Interviewer: How does a small helical binder cover a surface where exposed hydrocarbon, which favors burial, lies among polar groups that are costly to take out of water? That is the problem posed by this Resolvase/invertase-type recombinase catalytic domain-containing protein from the Patescibacteria group.

The target sequence, possibly a single domain, is: MENKNNNALVYARVGTGKQCGKSESIVGQIRSCSKQAEKDGYIVAEKISDSGSANNIRRLGLKKLIDSVRKNKIGMVYVRDHSRLSRNLGDYVSLLNLFAKHEVELRIVKKN

The starting 83-residue minibinder is: QRRKRLIIEAFDALADALENPKYENIDEGYDALKELLTSMASVVKEARDEIESYIDSKASKMSPEAAKMFKRIADELLKLLEQ

Predicted structure:
Amino acid sequence: MENKNNNALVYARVGTGKQCGKSESIVGQIRSCSKQAEKDGYIVAEKISDSGSANNIRRLGLKKLIDSVRKNKIGMVYVRDHSRLSRNLGDYVSLLNLFAKHEVELRIVKKN
Amino acid sequence: QRRKRLIIEAFDALADALENPKYENIDEGYDALKELLTSMASVVKEARDEIESYIDSKASKMSPEAAKMFKRIADELLKLLEQ
């Protein structure tokens, strides 16, 4: 039962409208997270993005992230903050429960 | 260091939710947090001091009312694992 997967997934998301003006671009998020992942010694195997509300059920990128976790393809997920994944606390922590079940870690990349 | 990060990030999200009630449903989050901590009880025990230190540090950066609620909820959750 080994899960020392050296593959990381980087997830980025922007909203629409006024919320877009307050968050980093997708490119910026991916760049910052990828840089941190490489510094930590991970291979960035997947770079995924979504555009839209954090509570949008049509988040194809989030579905791909969940699939990668369930299939044990990765050992680490990087995001700029938890709101990229969800603004609903229950949904966010439920995702963390899935990560724990599959021995996947999460890193929030902060620059301060 | 190993799996304690998930626990710390869960508490971080709780603190942020208490500061911004417009965006979160706390009741469902509490249940999910209890599930997470229970499934990782041995990690919580081994990293208890680090987790509590994080909670204190986070609370010091919050508004007084949110900090008081955050510490109360965190204490309740951590007490569930004391047996």

Designer: Every structure and effect on binding here comes from a prediction model's assessment of the interface, not from measurement.

Interviewer: What does E28D do in the binder's second helix?

Designer: It ranks about the same, so the start remains the running best. Either acid only grazes target Gly90, so shortening it probably costs little.

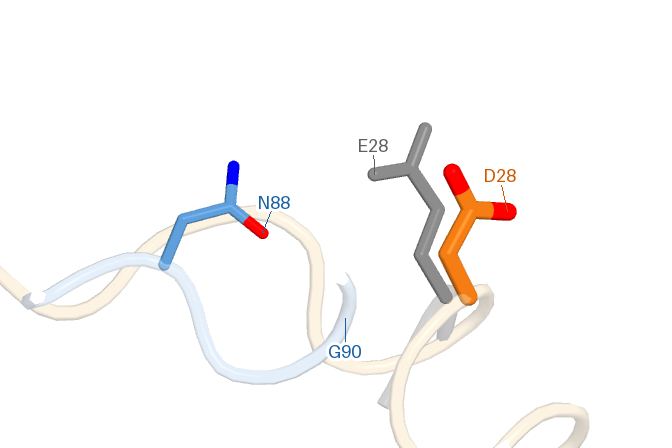
E28D, with the old side chain gray, the new one orange, and target Asn88 and Gly90 blue. Dashes in these pictures mark polar contacts in a single prediction; a bond that most other predictions lack is treated as absent in the text.

Interviewer: And R3E, in the first helix?

Designer: It ranks far lower. Binder Arg3 lies against target Glu105, and the mutant has no reliable placement. Reversing the charge plausibly turns attraction into repulsion.

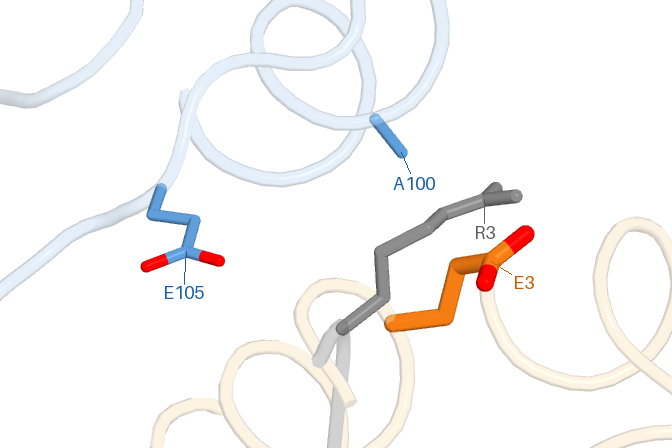
R3E beside target Ala100 and Glu105.

Interviewer: What about L36V, in the second helix?

Designer: By the model, it is far less likely to bind. Binder Leu36 rests on target Val93, Leu96 and Asn97. The mutant's pose is uncertain, perhaps because valine is too short to span that patch and less suited to a helix.

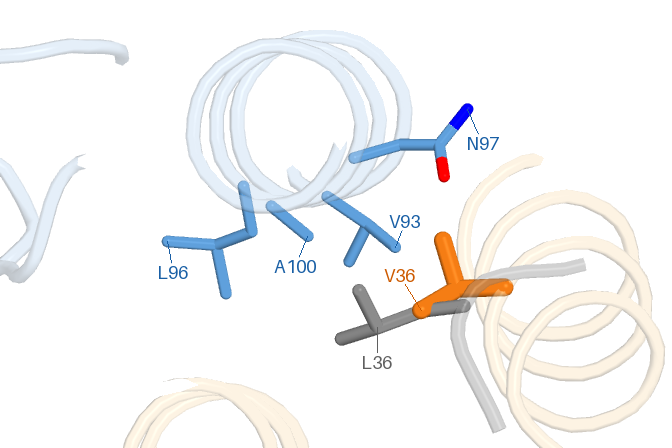
L36V with target Val93, Leu96 and Asn97.

Interviewer: I26P, where that helix begins?

Designer: The rank is essentially unchanged, and the mutation is not kept. Both residues merely brush target Leu89, and a helix's first turn often tolerates proline.

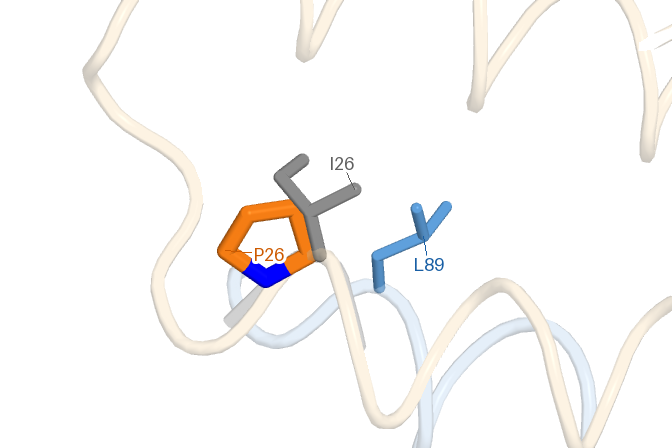
I26P near target Leu89.

Interviewer: How does L14I fare in the first helix?

Designer: It ranks lower. Isoleucine sits against target Leu89, which leucine hardly reaches, but binder Leu36 loses target Val93. Branching nearer the backbone may shift how the helices sit.

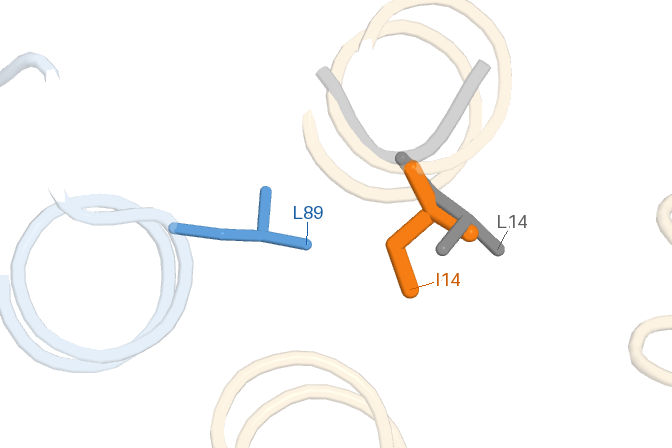
L14I beside target Leu89.

Interviewer: R2D with L33Q, one in each helix?

Designer: That design ranks far lower, with no dependable pose. Originally, binder Arg2 skims target Glu105 and binder Leu33 skims target Val93. Charge repulsion or lost hydrophobic character could each be responsible.

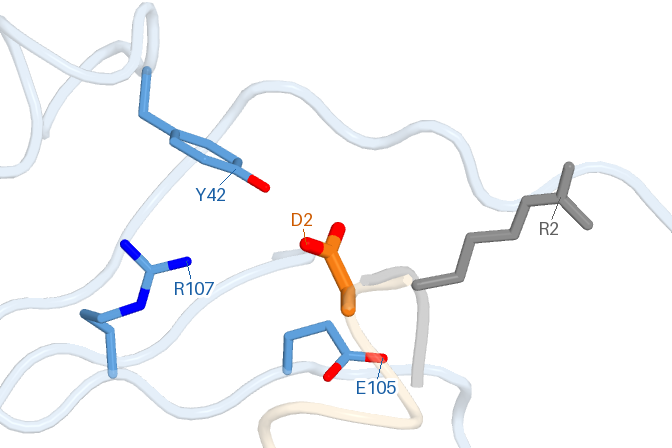
R2D, overlaid on the earlier design's pose, with target Tyr42, Glu105 and Arg107.

Interviewer: Suppose L14I is paired with A17S, a turn along the helix.

Designer: The pair ranks far lower. Binder Ile14 again meets target Leu89, while Ser17, like alanine, only grazes it. The drop exceeds that of L14I alone, suggesting a hydroxyl is unwelcome by this nonpolar spot.

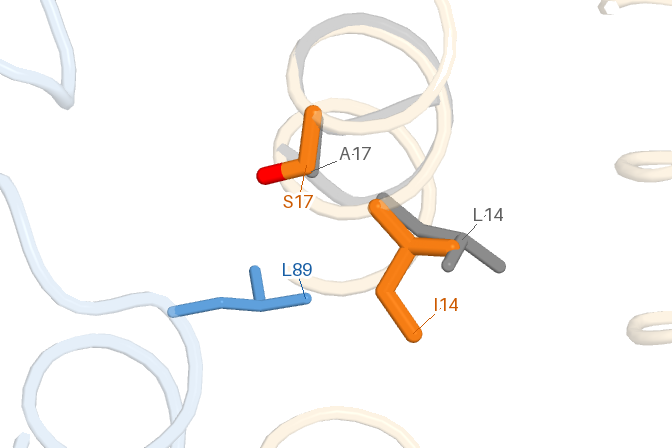
L14I and A17S around target Leu89.

Interviewer: And E9M with A17G, both in the first helix?

Designer: Binding is less likely, by the model. Binder Glu9 touches target Ile108, and methionine adds His82, Leu106 and Arg107. However, binder Gly17 loses alanine's faint touch on target Leu89, and hydrogen bonds to target His82 and Asn97 disappear elsewhere. Glycine may loosen the helix, but neither mutation is isolated.

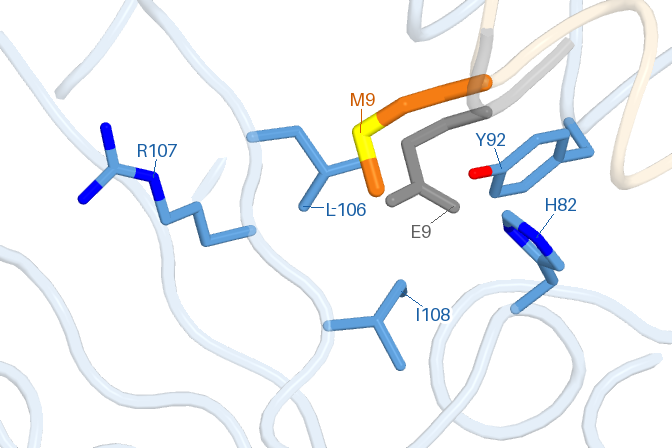
E9M with target His82, Leu106, Arg107 and Ile108.

Interviewer: What happens with L6T, in the same helix?

Designer: It ranks far lower. Binder Leu6 nestles among target Phe99, Ala100, Glu105 and Leu106. The mutant cannot be placed reliably, and threonine is probably too small and polar for this largely hydrophobic patch.

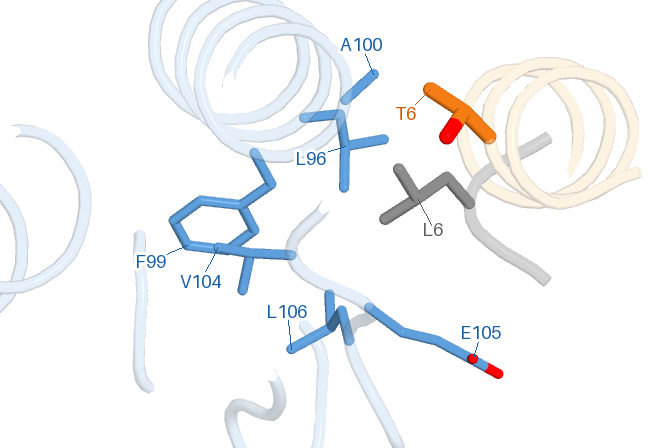
L6T among target Phe99, Ala100, Glu105 and Leu106.

Interviewer: L14M together with G29F, in the second helix?

Designer: This ranks lower. Binder Gly29 scarcely meets target Leu89 and Gly90, whereas phenylalanine covers Leu89 and Val93. Binder Met14 has no lasting target contact. The added packing brings no net benefit, and the contacts don't show why.

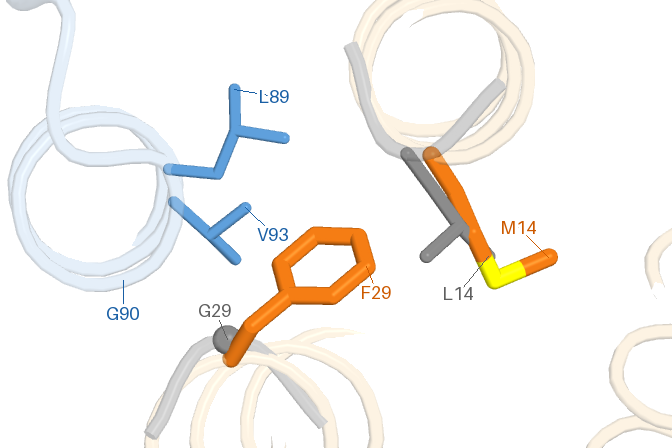
G29F and L14M with target Leu89, Gly90 and Val93.

Interviewer: What about E24T, in the loop between those helices?

Designer: It ranks higher and becomes the running best. Binder Glu24 leans on target Asn88, whereas Thr24 forms backbone-to-backbone hydrogen bonds with target Arg87 and Leu89. Binder Asn25 gains a hydrogen bond to target Asn88, and binder Ala17 and Lys22 gain packing, though Leu36 loses target Val93. Threonine may favor a loop shape that lets the backbones pair.

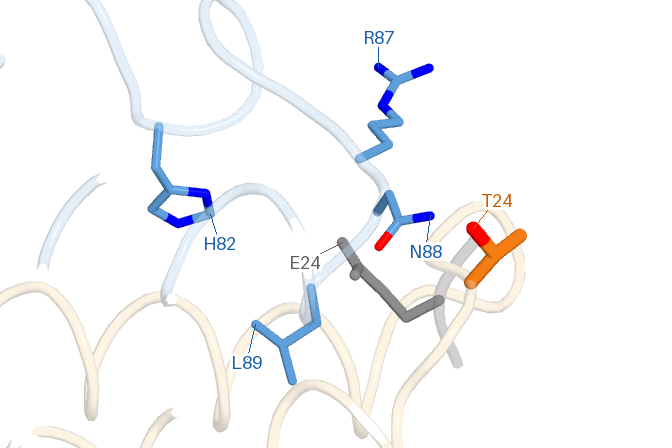
E24T beside target Arg87, Asn88 and Leu89.

Interviewer: With Thr24 carried forward, what does L6Y do?

Designer: It makes binding far less likely, by the model. Leucine's seat on target Phe99, Ala100 and Glu105 gives way to an uncertain pose. A rigid, hydroxyl-bearing ring may fit there less readily.

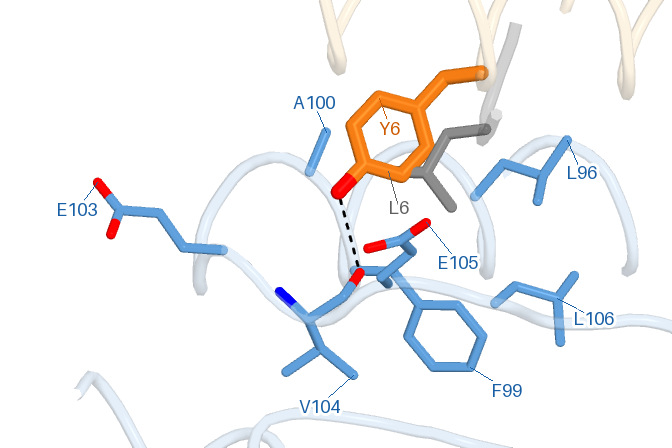
L6Y among target Phe99, Ala100 and Glu105.

Interviewer: And S39K, in the second helix?

Designer: It ranks lower. Serine hardly reaches target Asn97, while lysine lies along Asn97 and Ala100. But binder Thr24 loses its backbone bonds and Lys22 leaves target Arg87, so the longer side chain may tilt the loop away.

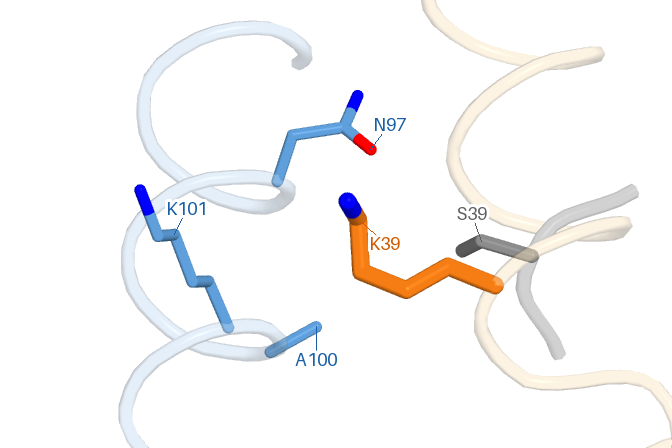
S39K with target Asn97, Ala100 and Lys101.

Interviewer: I26L plus E35Q, in that same helix?

Designer: Together they rank lower. Binder Ile26 now rests on target Leu89, which leucine only brushes. Binder Gln35 keeps glutamate's contact with target Asn97, while contacts with target Arg87 and Arg107 fall away elsewhere. Either looser packing or the missing charge could matter.

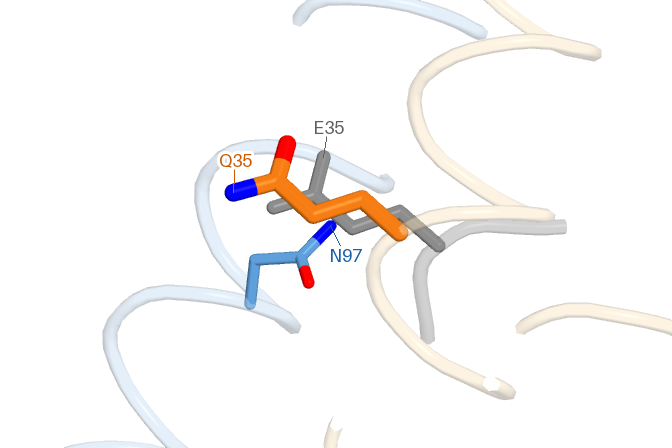
E35Q beside target Asn97.

Interviewer: How about A10P with E28K?

Designer: The design ranks far lower and has no trustworthy pose. Binder Ala10 and Glu28 only skim target Leu96 and Gly90, respectively. Proline in the middle of the first helix probably disrupts it, though the charge reversal may contribute.

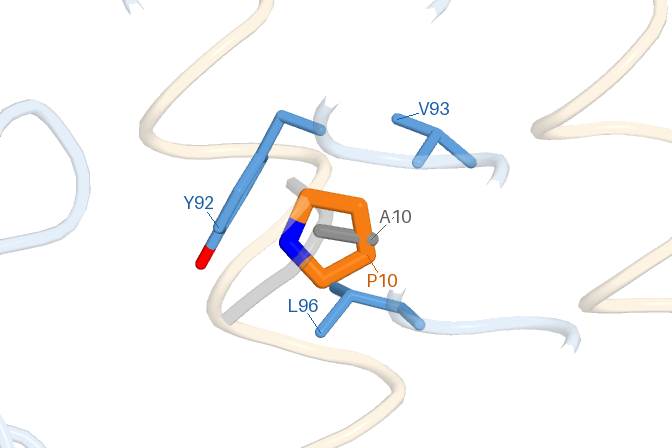
A10P near target Tyr92, Val93 and Leu96.

Interviewer: A32Q and L33M, neighbors in the second helix?

Designer: This design is more likely to bind, by the model, and becomes the running best. Binder Gln32 keeps alanine's packing on target Val93 and backbone bond to Asn97, adding contact with Ser94 and another hydrogen bond to Asn97. Binder Met33, like leucine, sits on target Val93, which binder Leu36 regains. A longer amide seems to suit this polar rim, but the credit belongs to the pair.

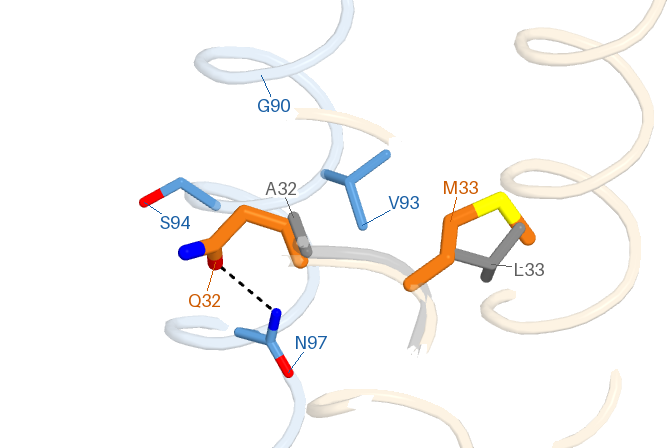
A32Q and L33M with target Val93, Ser94 and Asn97.

Interviewer: On that background, what of L6Y with N25G in the loop?

Designer: It ranks lower. Binder Tyr6 keeps target Phe99 and Ala100 but trades Leu106 for Val104, hydrogen bonding to its backbone. Binder Gly25 keeps the backbone bond to target Gly90 but loses Asn88, and binder Arg3 loses its salt bridge to target Glu105. Tyrosine can therefore be accommodated here, though either mutation may carry a cost.

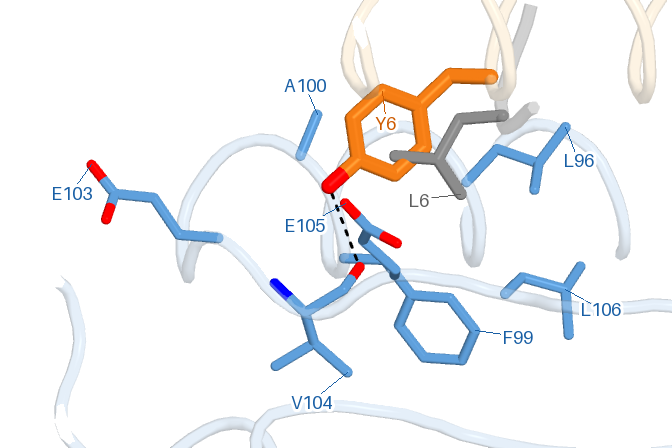
L6Y with target Phe99, Ala100, Val104 and Leu106.

Interviewer: And A13V with E35L, one in each helix?

Designer: They rank about level with the running best and are not kept. Binder Val13 adds target Leu89 to alanine's His82 and Tyr92. However, binder Leu35 draws back from target Asn97, and binder Asp16 loses target His82. Gains and losses may cancel.

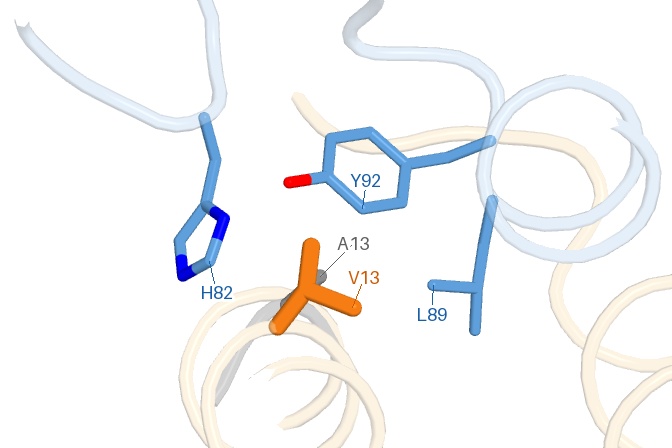
A13V with target His82, Leu89 and Tyr92.

Interviewer: Which design is best overall?

Designer: The one carrying E24T, A32Q and L33M. It ranks far higher than the start, with a confidently predicted interface.

Its sequence is: QRRKRLIIEAFDALADALENPKYTNIDEGYDQMKELLTSMASVVKEARDEIESYIDSKASKMSPEAAKMFKRIADELLKLLEQ

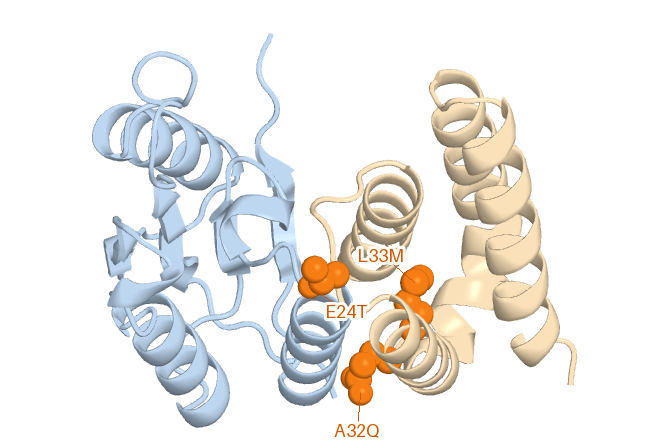
The final complex, with the target pale blue, the binder pale orange, and the E24T, A32Q and L33M side chains as orange spheres.

Interviewer: So what does this target want from a binder?

Designer: The predictions favor leucine at binder position 6, against target Phe99, Ala100 and Leu106, and at 36, against Val93, Leu96 and Asn97. Around these anchors they favor polar partners: binder Arg3 opposite target Glu105, a loop with Thr24 and Asn25 bonding to target Arg87 through Gly90, and binder Gln32, alongside Met33, reaching target Asn97. Binder Asp12, Asp16 and Tyr23 hydrogen bond to target His82 in the model, though no mutation tests them.

The predictions disfavor an acid at binder position 3 and shorter side chains at either anchor, as well as tyrosine at 6 and isoleucine at 14. Less certainly, they argue against replacing binder Ala17 or placing proline mid-helix. Extra packing at one spot tends not to help when established contacts are lost elsewhere.